# Designing a nanobody against a Microbacterium MarR-type protein

The target is an HTH marR-type domain-containing protein from Microbacterium.

Target sequence: MSTSSVPPPGDQVYAGLQRTDLRRSMSRFVDWATDIRLRRQIMKDCSFPSDNLIEFLVVNHLAFNGPMRPVDLANALSQSKTNISKVLKRVEEIGLIDRRSTDDDGRGVLVVLTAHGAQVGARIVARVGHDIDSVFELWDEEDVETLQRLMARLVSDLDAASIVRGRIAR

Starting nanobody, numbered sequentially rather than by an antibody scheme: QVKLEESGGGLVQAGGSLRLSCAASGRTSGIFLMGWFRQTPGKERELVAAIYPEVNITHYADSVKGRFTISRDNAKSTVYLQMNSLKPEDTAVYYCAALLRGEIQVYWGPGTQVTVSS

Co-folded model of the target and the binder:
């Protein structure tokens, strides 16, 4: 005989348990988004011109986010300054990136995709986008639109929290 | 959402010139790369020229360097491709494309036909 028919009176019935399910779902999403096997499969399917994962991730970041400074790429990829410099040299040697000075910085260097790099980058973006779209293929349009709105709100709130902590910690 | 619309294609004699335009409308503030791809039947779209609007950096495919020039008018979110010294092998459907920060989607225009007769 179950005792689950009568929740405790007067108090919220375990709001934290409801958020535990959300936390579990978010954890599973992060695991999927960061799965190295998925990234290596995309790399193969896009005919990326090397078998080095970090070289692929450089091009991937530039294709998703636009021009980046070498230090910002190092941070985004959790690479040392020395290692990112070696990686960028190889990606440049195979003709996928270029380095350009900016007048705004006076001494700044931006890493950008070359024409060949942009073609490779567009293949990566299209393949990742297709995988995401296929997940929602059988979803009702209203549900996709609702998820999009709620995810955008979540990301905005997370960014605001990071900006506040960054300002204070600085 | 971003919408891209090309214009300026057509039929031209070898050695001639055309100017393609691509107008971007909608939420254009996130565009970091715009460019032109071309496609012949049965082949993958090939990048022809690209521009990074915020930093005014341009890149070209080797096959068009010195003949094609990409430029922009940021006030109108419009990108141009000036195509000079056209050759029959430049015959293709030309597509405008854009990449936006964080959207993980290539935005495409509907394409405009360029035909270069000998």
């Amino acid at each position: 005989m179950s005792t689950s028919s009568v929740p405790p009176p007067g108090d919220q019935v375990y709001a934290g348990l409801q958020r535990t399910d959300l936390r579990r779902s978010m954890s599973r999403f992060v695991d999927w988004a960061t799965d190295i096997r998925l990234r290596r499969q995309i790399m193969k399917d896009c005919s990326f011109p090397s078998d080095n994962l970090i070289e692929f991730l450089v091009v991937n970041h530039l294709a998703f986010n636009g021009p980046m400074r070498p230090v910002d790429l190092a941070n985004a990829l959790s690479q040392s300054k020395t290692n990112i410099s070696k990686v960028l040299k190889r990606v440049e040697e195979i003709g996928l990136i270029d380095r350009r000075s900016t007048d705004d910085d006076g001494r700044g260097v931006l890493v950008v995709l070359t024409a060949h790099g942009a073609q490779v980058g567009a293949r990566i973006v299209a393949r990742v986008g297709h995988d995401i779209d296929s997940v929602f293929e059988l979803w009702d349009e209203e549900d996709v639109e609702t998820l999009q709105r709620l995810m955008a709100r979540l990301v905005s709130d997370l960014d605001a929290a990071s900006i506040v902590r960054g300002r204070i910690a600085r | 959402q971003v919408k891209l619309e090309e214009s300026g294609g057509g039929l031209v004699q070898a050695g001639g010139s055309l100017r393609l335009s691509c107008a971007a409308s909608g939420r254009t503030s996130g565009i970091f790369l715009m460019g032109w791809f071309r496609q012949t039947p049965g082949k993958e779209r090939e990048l022809v020229a690209a521009i990074y609007p915020e930093v005014n950096i341009t890149h070209y495919a080797d096959s068009v360097k010195g003949r094609f020039t990409i430029s922009r008018d940021n006030a109108k979110s419009t990108v141009y491709l000036q195509m000079n010294s056209l050759k029959p092998e430049d015959t293709a459907v030309y597509y405008c494309a854009a990449l936006l920060r964080g959207e993980i989607q290539v935005y495409w225009g509907p394409g405009t036909q360029v035909t270069v007769s000998s």

Every structure and binding effect described here is a computed prediction, and none is an experimental finding.

## Where CDR1 and CDR3 meet the target

What happens when the nanobody's L becomes G at position 33? Computed binding goes down sharply. L33, in CDR1, only grazes the target's A118, and with glycine in its place the variant cannot be positioned reliably on the target. So faint a contact hardly explains the loss. Leucine may support the nanobody's own structure, which a flexible residue without a side chain could unsettle. The starting design remains the incumbent, the best so far and the basis for the next variant.

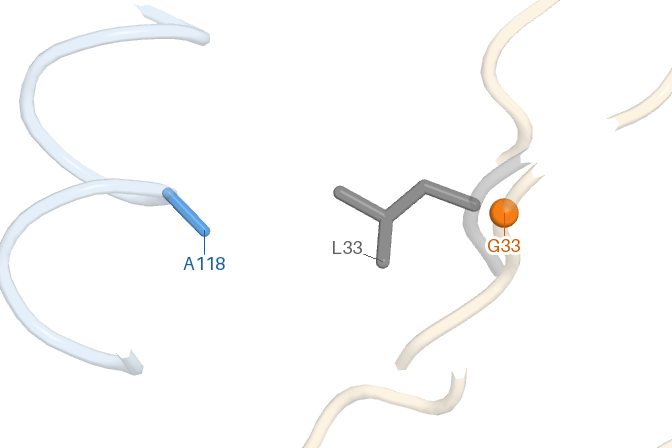
L to G at position 33 near the target's A118, with the variant overlaid on the earlier pose, the old side chain in gray, the new residue in orange and target residues in blue. Throughout, dashed lines are the polar contacts of just the one model drawn; the text counts only contacts that most of the models share.

How does G to Q at position 102, in CDR3, fare? It is predicted to strengthen binding. The glycine makes a backbone-to-backbone hydrogen bond with the target's F64. Glutamine preserves that bond and adds one to the neighboring N65. An amide side chain can both donate and accept hydrogen bonds, so it suits an asparagine partner, and the added bond is the likely source of the gain. This variant becomes the incumbent.

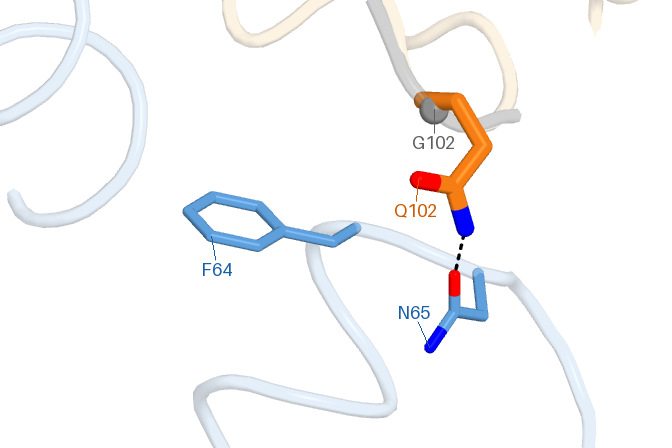
G to Q at position 102, with the target's F64 and N65.

What about F to M at position 32, back in CDR1? This variant is a much poorer predicted binder. The phenylalanine rests against the target's A63, F64, N65 and G66, where a helix ends and a loop begins. Methionine reaches the very same residues, so the contacts leave the drop unexplained. Its flexible chain may fit this surface less snugly than a more rigid group. The incumbent keeps F32.

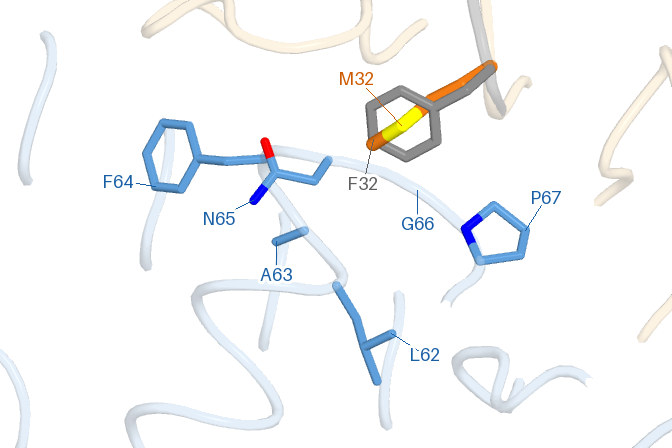
F to M at position 32, beside the target's stretch from L62 to P67.

## CDR2 and the target's strands

Does I to E at position 57 help or hurt? It comes out far behind in the prediction. I57, in CDR2, lies against the target's R100 and V112. Glutamate forms a salt bridge with that arginine, but it gives up V112 and brings its negative charge close to the target's D98, which is also negative.

Nearby, the nanobody's H59 loses its hydrogen bonds to the target's R100 and the backbone of L113. The nanobody's L99 also leaves the target's V125, while its F37 gains contact with the target's Q119. The salt bridge apparently cannot pay for the repulsion and lost contacts, and I57 stays.

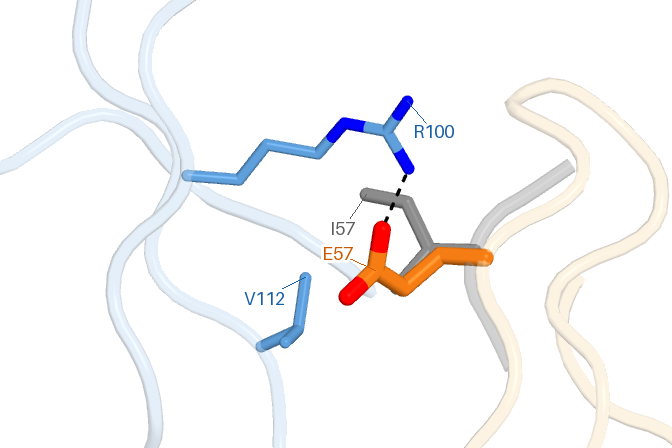
I to E at position 57, with the target's R100 and V112.

## The helical face and the adjoining loop

Where does Q to K at position 105 lead? Computed binding goes up. Both side chains at this CDR3 position merely brush the target's V125. The differences appear in CDR2, where H59 comes to lie against the target's D98 and loses its hydrogen bond to the target's R100. These shifts offer no clear reason for the gain, and lysine forms no salt bridge to account for it. K105 is carried forward in the new incumbent.

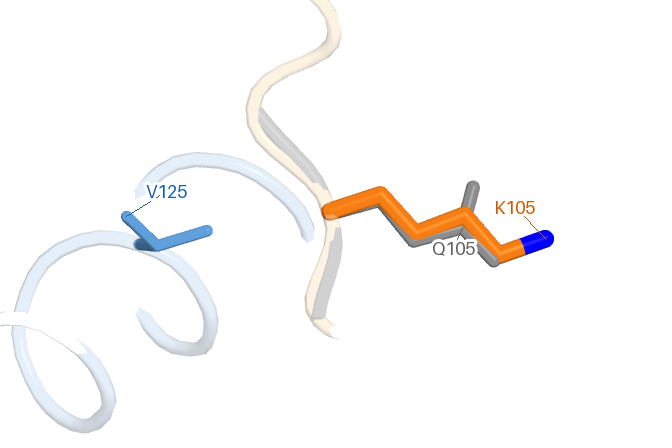
Q to K at position 105, next to the target's V125.

What comes of pairing F to I at position 32 with I to P at position 104? The pair is computed to be favorable. The smaller I32 lets go of the target's A63 but holds on to F64, N65 and G66. In CDR3, the incumbent's I104 touches the target's F64 and V128, and proline extends that contact to G129 and I132. Its compact, nonpolar ring suits this hydrophobic patch and may also stiffen the loop.

Elsewhere, framework residues F37 and L47 settle against the target's Q119, while the nanobody's R45 loses a backbone hydrogen bond to it. The nanobody's T58 gains a backbone hydrogen bond to the target's R100. Neither change is tested alone, so the credit is shared, and both enter the incumbent.

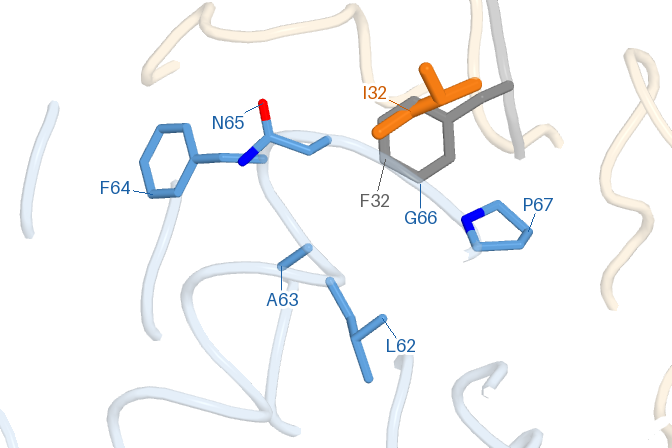
F to I at position 32, alongside the target's residues L62 through P67.

How do R to H at position 101 and V to N at position 106 work together? They are predicted to weaken binding greatly, and the nanobody adopts a different pose. In the incumbent, its R101 hydrogen-bonds to the backbone of the target's N65, and its V106 sits on the target's A122, V125 and A126.

In the new pose, H101 makes only glancing contact with the target's A115, and N106 bonds to the backbone of the target's S101. Histidine lacks arginine's reach, and asparagine is a polar match for a nonpolar surface, so either could be responsible. Neither is kept.

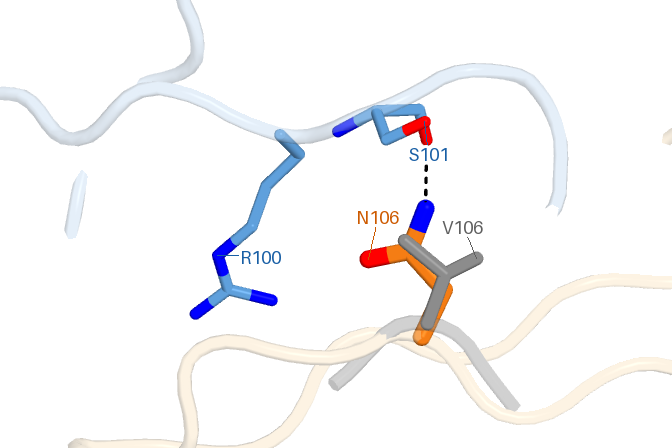
V to N at position 106 with the target's R100 and S101, the earlier binder overlaid on the new pose.

## CDR2 beside the target's P67

What does Y to E at position 52 do? It makes a far poorer predicted binder, with no dependable placement on the target. Y52 lies against the target's P67, V112 and L113 and hydrogen-bonds to the L113 backbone. Tyrosine offers a broad ring for nonpolar neighbors along with a hydroxyl that can donate to a backbone carbonyl. Charged glutamate offers neither, which plausibly explains the result. Y52 remains.

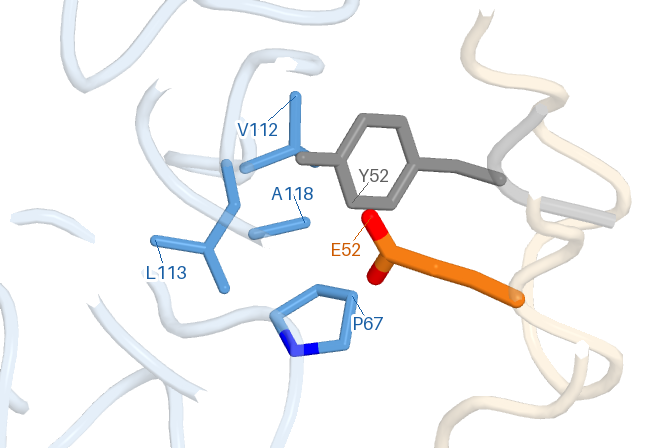
Y to E at position 52, among the target's P67, V112, L113 and A118.

## Around the target's F64 and N65

How does the design respond to R to S at position 101 plus Q to Y at position 102? Computed binding falls steeply, and the pose becomes uncertain. In the incumbent, both CDR3 residues hydrogen-bond to the target's N65, and Q102 also makes the backbone bond with the target's F64. Serine is probably too short to stand in for arginine, while tyrosine replaces a slim amide with a bulky ring. Their separate effects are unknown, and the incumbent stands.

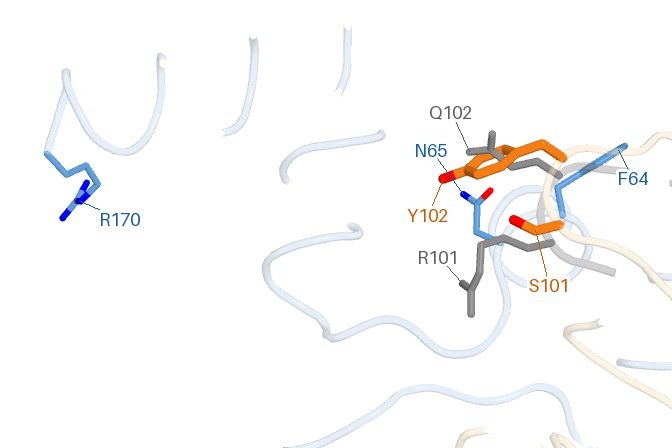
R to S at position 101 and Q to Y at position 102, with the target's F64, N65 and R170.

And I to W at position 32 together with Q to L at position 102? This variant comes out a long way behind in the prediction. Where I32 touches the target's F64, N65 and G66, the large tryptophan touches L62, A63 and G66. L102 retains the backbone bond to the target's F64, but its hydrocarbon side chain cannot reproduce glutamine's bond to N65.

The nanobody's F37 and L47 also stop resting on the target's Q119, and its T58 loses the bond to the target's R100, although its H59 picks up the target's V112. Added bulk may be nudging the whole nanobody, but the missing N65 bond could matter too. Both changes are dropped.

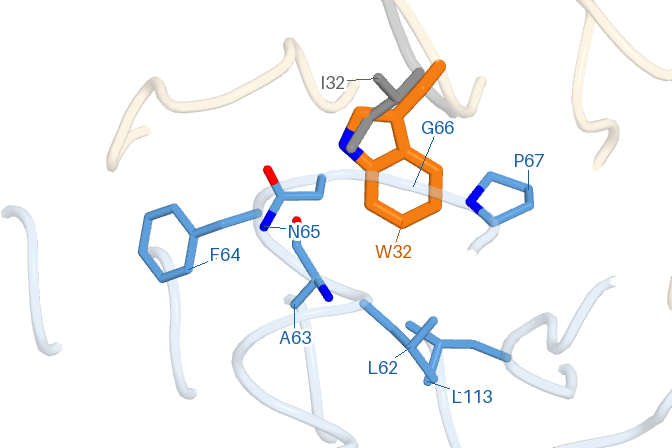
I to W at position 32, with the target's L62 through P67 and L113.

What if I to R at position 32 accompanies R to K at position 101? The combination is computed to be strongly unfavorable, and no convincing complex emerges. Arginine puts a long, charged side chain where I32 meets the target's uncharged F64, N65 and G66. Lysine keeps the positive charge of the nanobody's R101, but lacks the flat guanidinium group that may be needed to bond with the target's N65 backbone. Either explanation is possible, and the incumbent is unchanged.

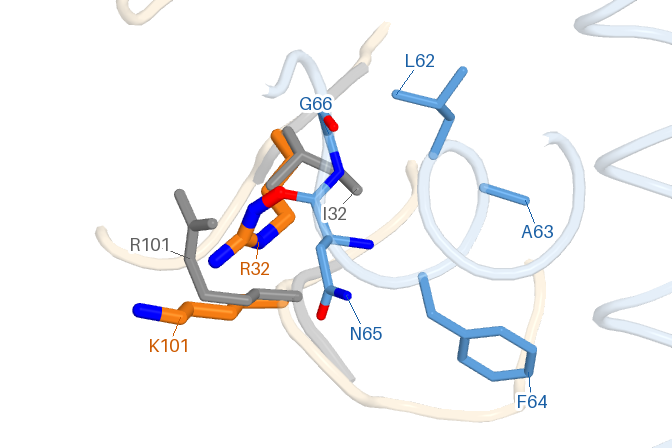
I to R at position 32 and R to K at position 101, near the target's L62 through G66.

What is the effect of R to L at position 101 alone? It is predicted to weaken binding severely, leaving the nanobody without a well-defined pose. Leucine's side chain cannot donate a hydrogen bond as R101 does to the backbone of the target's N65. This variant isolates the position, and it suggests that losing arginine could also explain much of what happens in the pairs containing histidine, serine or lysine here. R101 stays.

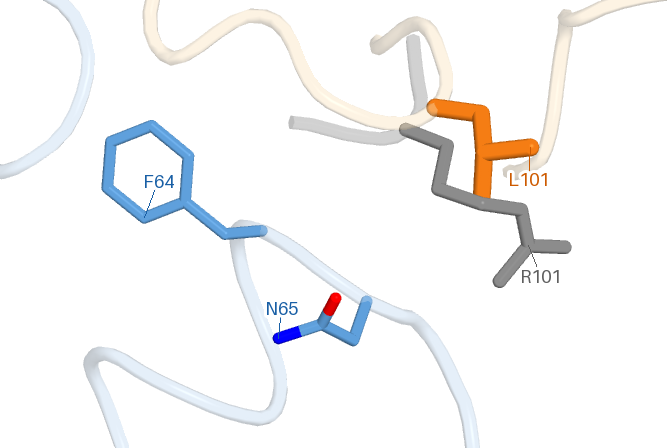
R to L at position 101 by the target's F64 and N65, with the variant overlaid on the earlier pose.

## CDR3 near the target's V125

How does L to V at position 99 compare with the incumbent? Computed binding goes down. The nanobody's L99 reaches the target's V125, whereas the shorter valine only skims the target's A63. Other contacts slip too: the nanobody's L47, I57 and V106 no longer rest on the target's Q119, V112 and A126, respectively. Valine seems to lack the length to fill this space, so leucine is retained.

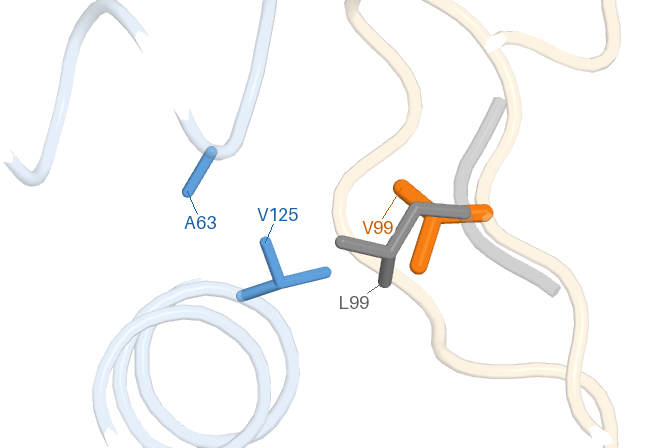
L to V at position 99, with the target's A63 and V125.

What follows from L to Q at position 100 combined with P to N at position 104? The variant lands far behind in the prediction, and its position on the target is unresolved. In the incumbent, L100 has only marginal contact with the target's F64, while P104 covers the target's F64, V128, G129 and I132. Both changes put polar amides in place of nonpolar groups, and removing proline also frees the backbone. Position 104 has more contact to lose, but the pair cannot settle which change matters more. Neither is adopted.

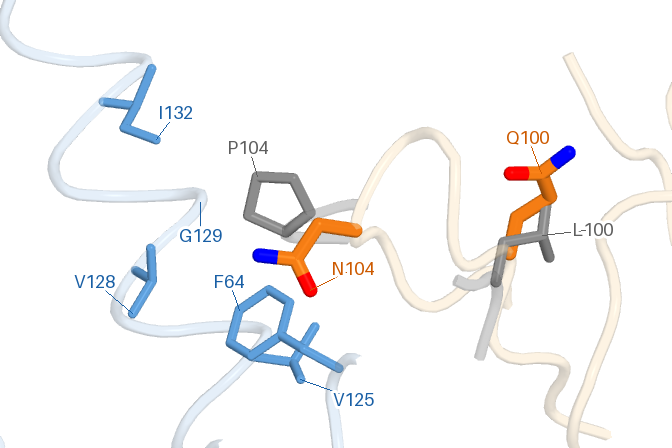
L to Q at position 100 and P to N at position 104, overlaid on the earlier pose with the target's F64, V125, V128, G129 and I132.

Does L to M at position 99 make a difference? Computed binding stays about level. Methionine trades leucine's contact with the target's V125 for contacts with A63 and A122, while the nanobody's V106 loses the target's A126. Set beside valine, this suggests that the site needs a nonpolar side chain with enough reach, whose exact shape can vary. With no clear gain, the incumbent keeps L99.

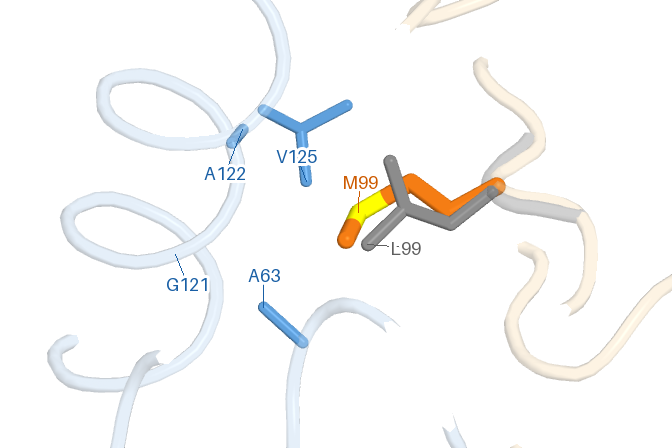
L to M at position 99, with the target's A63, G121, A122 and V125.

## What this target wants from a binder

The best design carries F to I at position 32, G to Q at position 102, I to P at position 104 and Q to K at position 105. It is a far better predicted binder than the starting nanobody, and its interface is modelled with confidence.

Final sequence: QVKLEESGGGLVQAGGSLRLSCAASGRTSGIILMGWFRQTPGKERELVAAIYPEVNITHYADSVKGRFTISRDNAKSTVYLQMNSLKPEDTAVYYCAALLRQEPKVYWGPGTQVTVSS

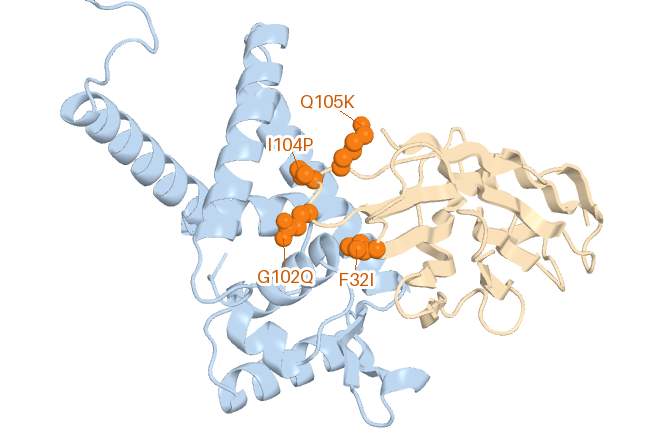
The final complex, with the target in pale blue, the nanobody in pale orange and the side chains that differ from the start as orange spheres.

Around the target's F64 and N65, the predictions favor hydrogen bonding from the nanobody's R101 and Q102, with nonpolar I32 alongside. Along the target's helix from A122 to I132, they favor nonpolar CDR3 residues: leucine or methionine at position 99, proline at 104 and valine at 106. The evidence for I32, P104 and V106 comes from paired changes. K105 is also favored, for unclear reasons.

In CDR2, the predictions favor aromatic Y52 against the target's P67, V112 and L113, and hydrophobic I57 against its R100 and V112. The final model also has the nanobody's H59 bonding to the target's D98 and R100. In the framework, F37 and L47 meet the target's Q119, and E44 forms a salt bridge with the target's R123, though none of these positions is varied.

The predictions argue against replacing the nanobody's R101, placing glutamate at position 52 or 57, shortening position 99 to valine, or using methionine at 32 or glycine at 33. With less certainty, because they appear only in pairs, they also disfavor tryptophan or arginine at 32, tyrosine or leucine at 102, and polar amides at 100, 104 and 106.